# Design review: a minibinder against bacterial IF-3

The target was bacterial translation initiation factor IF-3.

Target sequence: MKKPLINQQIRAKEVRIVDESGKQLGIMPTKTALDMAKERNLDLIQVTEKVVPPVCKIGDYGKYLYSLKKKNKKPKAKSGELKSIRLSFNISQNDLQIRAKNAIKFLNNREKVRIDLILRGRQKGLGQVGKEKVRQLIEIIESQGIEIKIERELKKVPRGLSMIISKK

Starting binder sequence: SRAELEMLLYDLEQELAQTVEDMEDEYEDYEEDVAATRADQSLSEEQKEAEIARLKADYEKEINALFDVFIELLKQIAATFEALAQQ

Co-folded model of the target and the binder:
Amino acid sequence: MKKPLINQQIRAKEVRIVDESGKQLGIMPTKTALDMAKERNLDLIQVTEKVVPPVCKIGDYGKYLYSLKKKNKKPKAKSGELKSIRLSFNISQNDLQIRAKNAIKFLNNREKVRIDLILRGRQKGLGQVGKEKVRQLIEIIESQGIEIKIERELKKVPRGLSMIISKK
Amino acid sequence: SRAELEMLLYDLEQELAQTVEDMEDEYEDYEEDVAATRADQSLSEEQKEAEIARLKADYEKEINALFDVFIELLKQIAATFEALAQQ
Repeated sequence: MKKPLINQQIRAKEVRIVDESGKQLGIMPTKTALDMAKERNLDLIQVTEKVVPPVCKIGDYGKYLYSLKKKNKKPKAKSGELKSIRLSFNISQNDLQIRAKNAIKFLNNREKVRIDLILRGRQKGLGQVGKEKVRQLIEIIESQGIEIKIERELKKVPRGLSMIISKK
Repeated sequence: SRAELEMLLYDLEQELAQTVEDMEDEYEDYEEDVAATRADQSLSEEQKEAEIARLKADYEKEINALFDVFIELLKQIAATFEALAQQ
């Protein structure tokens, strides 16, 4: 398990932060964010790795680590772990079959599957074409004899379209 | 019940982790688009600057939308923890 960077470990010059109450504080110099966390007797915790500026949270590091440990302890008897399948707008039929095969594996393992269709730039106006790609994926999955339960209907999300399914 | 709240918390934390991953993917897509624009020999320097500005504006819009989702999930997680503490 990779531990998040905290406090002085954060190397970026600027960070995008949220405070301990969930209030968005915007982008500020890392030194300013560190001072804010120190004044509140809390930690500055980096939650993203690649984003520039990195997203950070002001909070109790110990509670955050406890939350990470609990996330890694899956309920043994519960089928509810969420797996993600991503579809590009221009996905080929061959790649669509590969994505379907992975989704089938997850569904047979009693996991929930989040299907994300990514729409970028002008593609955001082509939602109907995107919906057709998701429908094609569902058809491939159903062709293998899997009955699908829709946990969350296909809807618009910031990056495109998203739905959540499971096996009945 | 406590069991229902614990499952809800587990689901919310999975969505939070996914939202962080979505932010990472959005940044990577933006960086790839900028790099492709800079390498596009069919564009003048003025055209490249205009496209990069557009890409940056789109990126900021998308990252702010994802940040709003992240904030909402944090609020729901906090509320779920409070409910668990009252059990």

All structures and binding outcomes were computed predictions, not laboratory measurements.

## 1. F67E

The F67E variant gained predicted binding strength over the starting design. On the binder's second helix, Phe67 had lain against target Arg16, Ile17, Val18, Gln24 and Val55. Glutamate kept the last three contacts and formed a salt bridge with the arginine. Charge pairing, a slimmer side chain or both may have helped. The variant became the parent sequence for the next round.

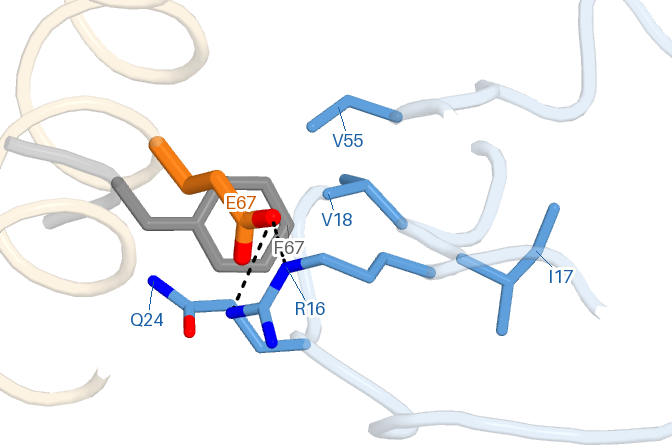
F67E beside target Arg16, Val18, Gln24 and Val55, with the old side chain gray, the new one orange and target residues blue. Each close-up shows one of several predicted models, with close polar atoms joined by dashes; the text goes by what most predictions agree on, which may be fewer bonds.

## 2. Q18Y and E60W

As a variant of the parent sequence, Q18Y with E60W was a far weaker predicted binder. Binder Gln18 had only grazed target Ser84 and Arg114, while binder Glu60 had paired with target Arg16. The variant could not be placed reliably on the target. Losing a salt bridge or adding two bulky rings could have been responsible, and neither change was kept.

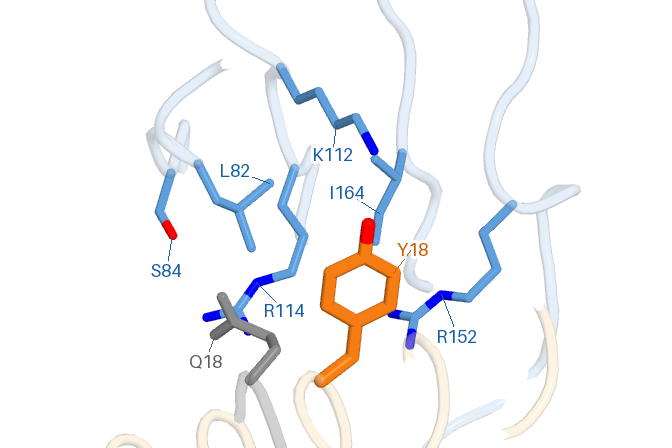
Q18Y near target Ser84, Lys112, Arg114 and Arg152.

## 3. D11N and L16R

The D11N and L16R mutant was expected to bind more avidly than the parent sequence. Both first-helix positions had previously made only marginal contact. Binder Asn11 now hydrogen-bonded to the backbone of target Gly80 and Leu82, and binder Arg16 to target Ser67. Unlike aspartate and leucine, the new side chains can donate hydrogen bonds, so either could have contributed. Both were carried forward.

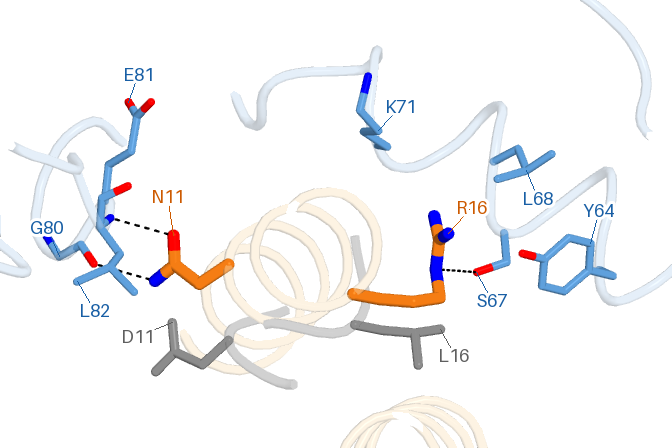
D11N and L16R with target Tyr64, Ser67, Gly80, Glu81 and Leu82.

## 4. E13L

With E13L built in, the binder became a far tighter predicted partner than the parent sequence. Binder Glu13 had hydrogen-bonded to Ser67 on a target helix and rested against Ser67, Lys70 and Lys71 there. Leucine gave up the bond but kept all three neighbors. The lysines' hydrocarbon stems probably suited a nonpolar partner better than a carboxylate, which is costly to withdraw from water. E13L joined the parent sequence.

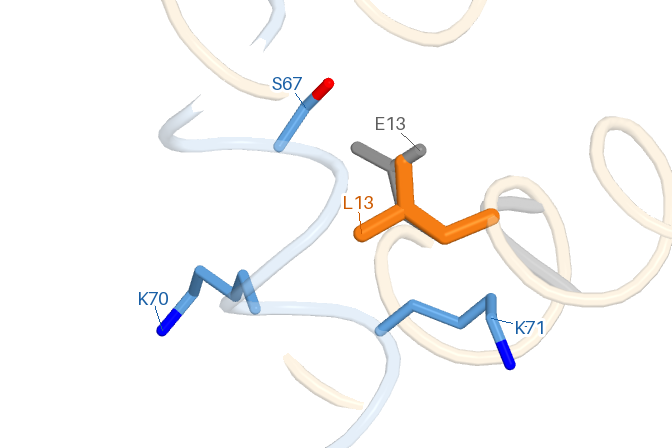
E13L against target Ser67, Lys70 and Lys71.

## 5. E32D

Upon E32D, the complex was predicted to form about as readily as with the parent sequence. Binder Glu32 had made a salt bridge with target Arg120, whereas the shorter aspartate found no lasting contact. That bridge appeared dispensable, perhaps because nearby binder acids could engage the same arginine. Glu32 was retained.

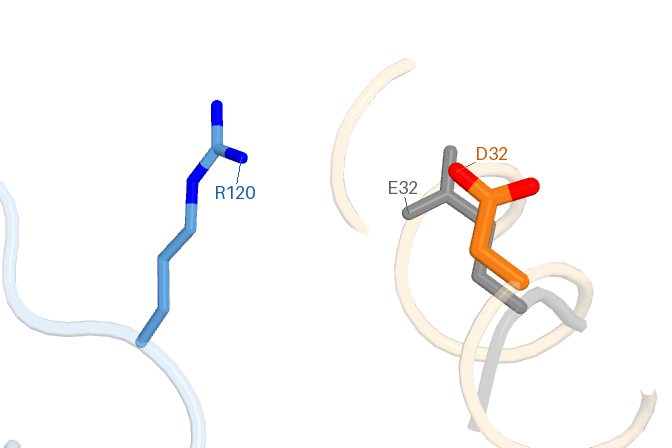
E32D beside target Arg120.

## 6. Q14R and R16K

The modelled interaction of the Q14R and R16K variant lost much strength against the parent sequence. Binder Gln14 had hydrogen-bonded to the backbone of target Lys71, and binder Arg16 had engaged target Tyr64 and Ser67. The replacements only brushed those residues. This suggested that side-chain shape and hydrogen-bond geometry mattered more here than positive charge, though the two effects were not separated. Both changes were dropped.

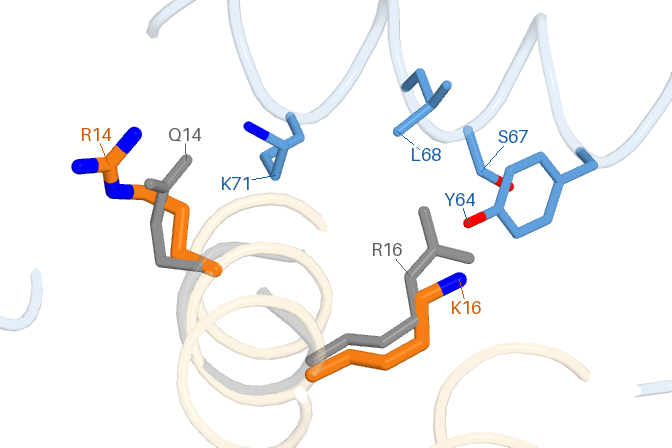
Q14R and R16K with target Tyr64, Ser67, Leu68 and Lys71.

## 7. V20L and E24L

V20L with E24L made a far weaker predicted binder than the parent sequence. Binder Glu24 had hydrogen-bonded to the backbone of the target loop at Glu49, Lys50 and Val51. A leucine side chain cannot form such bonds, and it merely leaned on that lysine. Binder Leu20, although larger than valine, lost most of the packing against target Val47 and Thr48. Either loss could have loosened the hold on this loop, and the pair was set aside.

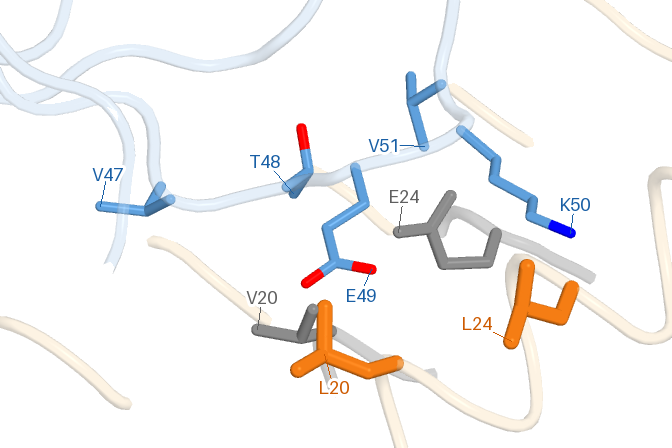
V20L and E24L along target Val47, Thr48, Glu49, Lys50 and Val51.

## 8. M7R and M23L

The M7R and M23L mutant was expected to bind less avidly than the parent sequence. Binder Arg7 kept most of methionine's packing and added hydrogen bonds to the backbone of target Ala77 and Ser79. Binder Leu23 still met target Thr48 but no longer reached Val55. Lost packing may have outweighed the new bonds, although neither change was tried alone. Both methionines stayed.

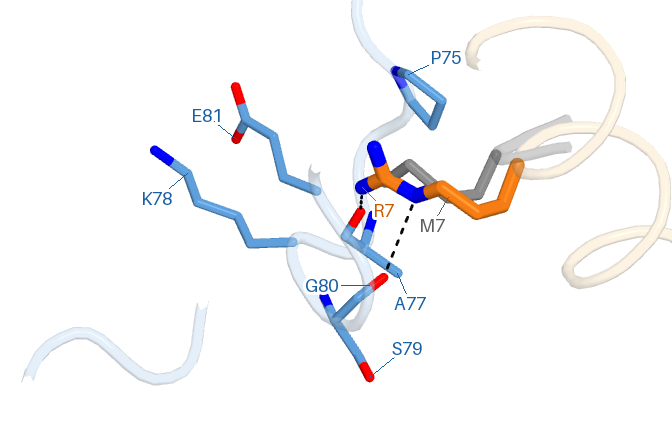
M7R near target Pro75, Ala77, Ser79, Gly80 and Glu81.

## 9. N11W and E28W

Given N11W and E28W, the binder was modelled as a far looser partner than the parent sequence. Binder Trp11 touched target Leu82 but lacked asparagine's backbone hydrogen bonds. Binder Trp28 surrendered the salt bridge to target Lys50 and gained no stable contact in return. Extra bulk apparently could not replace these polar interactions, and neither change was adopted.

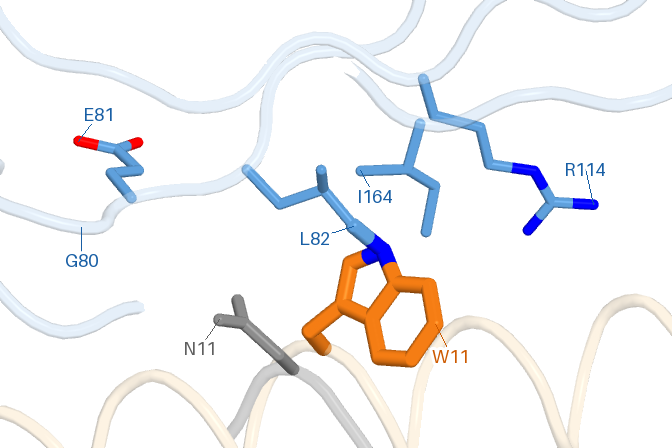
N11W with target Gly80, Glu81, Leu82 and Arg114.

## 10. L9Y and Y27D

Upon L9Y and Y27D, the complex was predicted to form far less readily than with the parent sequence. Binder Leu9 had rested on target Lys70, and binder Tyr27 had covered target Lys50, Val51 and Val52. No dependable binding arrangement emerged for the variant. A small charged aspartate was plausibly a poor cover for two valines, but L9Y could also have contributed. The parent sequence stood.

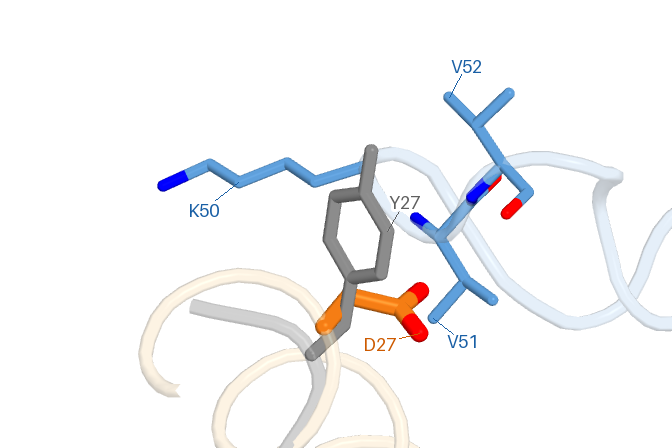
Y27D, overlaid on the parent sequence's pose, with target Lys50, Val51 and Val52.

## 11. F70Y

The F70Y variant roughly kept the predicted binding strength of the parent sequence. Either ring at binder position 70 sat against target Val18 and Val47, and the added hydroxyl made no new hydrogen bond to the target. The site seemed to tolerate it without benefit, so Phe70 remained.

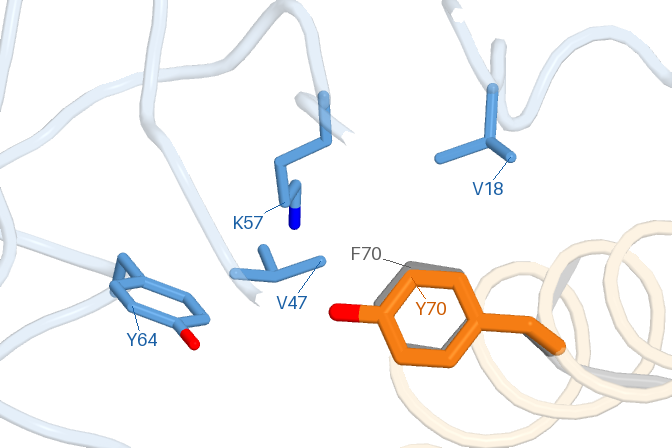
F70Y among target Val18, Val47, Lys57 and Tyr64.

## 12. Y10Q

As a variant of the parent sequence, Y10Q was a far weaker computed binder. Binder Tyr10 had spread across target Lys71, Lys73, Lys74, Pro75 and Glu81. Glutamine offered only a hydrogen bond to the backbone of target Lys70, and binder Met7 and Asn11 also lost packing. The broad ring probably helped seat this end of the helix against the target loop. Tyr10 was kept.

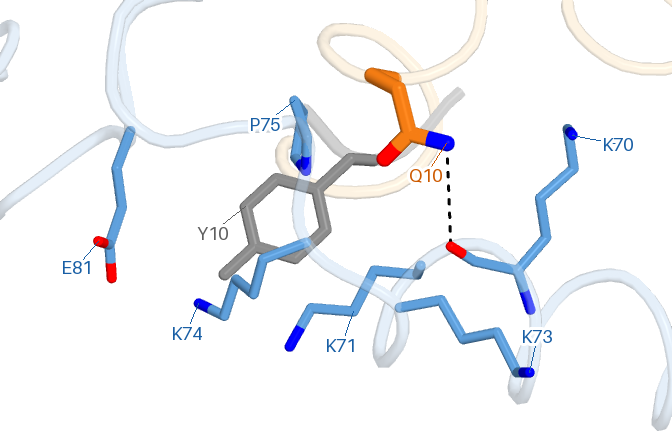
Y10Q with target Lys70, Lys71, Lys73, Lys74, Pro75 and Glu81.

## 13. D22R and I63D

The D22R and I63D mutant was expected to bind far less avidly than the parent sequence. Binder Asp22 had formed a salt bridge with target Arg86 and touched Arg159, while binder Ile63 had lain against target Arg16. The variant's placement was too uncertain to assign contacts. Repulsion among arginines was a reasonable explanation, as was the loss of isoleucine's packing. Both changes were discarded.

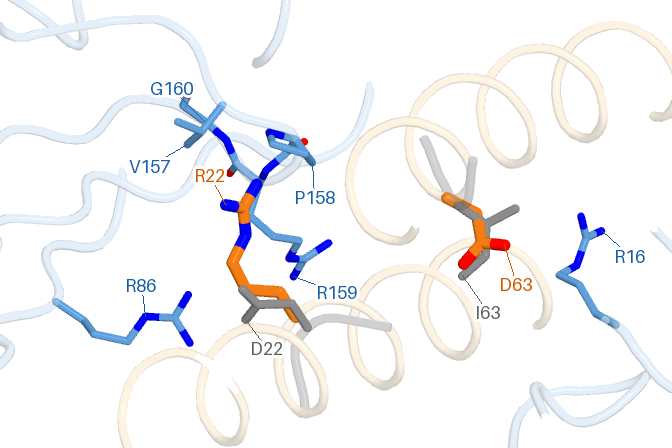
D22R and I63D, overlaid on the parent sequence's pose, with target Arg16, Arg86 and Arg159.

## 14. V20A and E32K

With V20A and E32K built in, the binder became a far looser predicted partner than the parent sequence. Binder Ala20 scarcely reached target Val47 and lost Thr48, and binder Lys32 could not pair with target Arg120. Losing that bridge had cost little in round 5, which pointed toward the missing valine packing or the added positive charge. Neither change went forward.

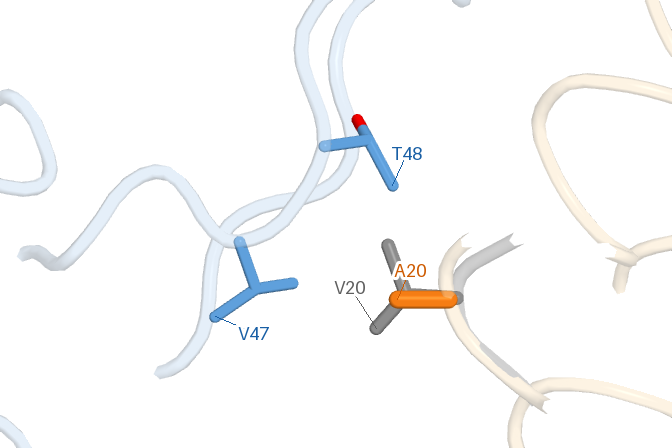
V20A beside target Val47 and Thr48.

## 15. E62D and E67I

Upon E62D and E67I, the complex was predicted to form more readily than with the parent sequence. Binder Asp62 preserved the salt bridge to target Lys124. Binder Ile67 gave up the bridge to target Arg16 and nestled against that residue, Gln24 and Val55. Together with round 1, this suggested that position 67 suited a side chain smaller than phenylalanine and did not require a charge, although E62D may have contributed to the gain. Both changes were kept.

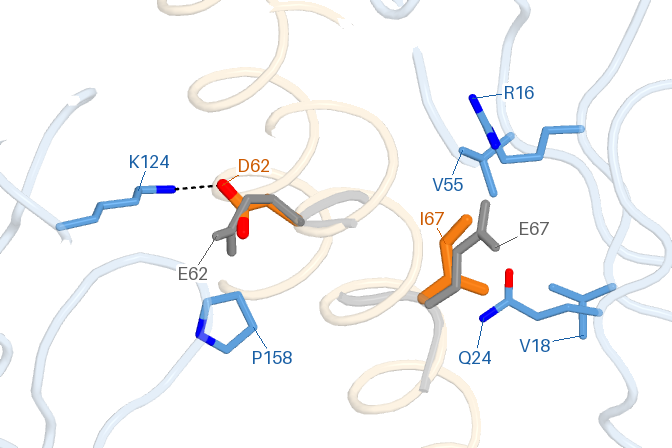
E62D and E67I with target Arg16, Gln24, Val55 and Lys124.

## The best design

The highest-ranked design carried D11N, E13L, L16R, E62D and F67I relative to the start. It was predicted to bind far better than the starting design, with a confidently modelled interface.

Final sequence: SRAELEMLLYNLLQERAQTVEDMEDEYEDYEEDVAATRADQSLSEEQKEAEIARLKADYEKDINALIDVFIELLKQIAATFEALAQQ

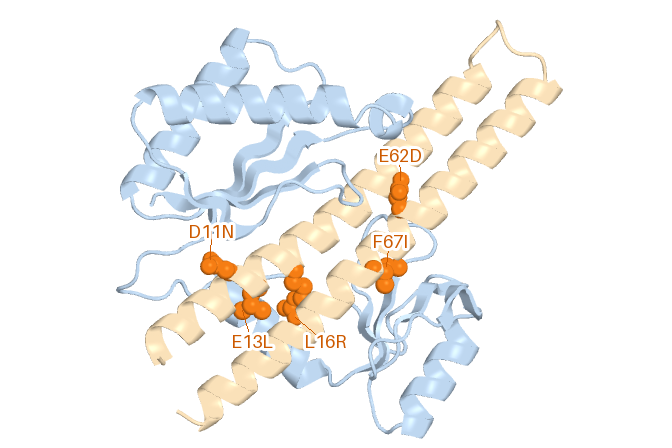
The final complex, with the target pale blue, the binder pale orange and side chains that differ from the start as orange spheres.

## What this target wants from a binder

Early in the binder's first helix, the predictions favored aromatic Tyr10 against the target loop around Pro75 and nonpolar Leu13 against the stems of target Lys70 and Lys71. Single changes supported both. Paired changes favored hydrogen bonding from binder Asn11, Gln14 and Arg16.

Farther along, and again on paired evidence, the target's Val47 to Val52 loop was best served by binder Val20 for fit, Glu24 for backbone hydrogen bonds and Tyr27 for aromatic cover. Acids at binder positions 22, 28, 60 and 62 complemented target Arg86, Lys50, Arg16 and Lys124, respectively. On the second helix, the predictions favored a medium-sized residue such as isoleucine at 67 and accepted phenylalanine or tyrosine at 70.

The lower-ranked variants argued against removing the rings at binder positions 10 and 27, resizing Val20, trading polar contacts for hydrophobic bulk, or placing positive charges opposite target arginines.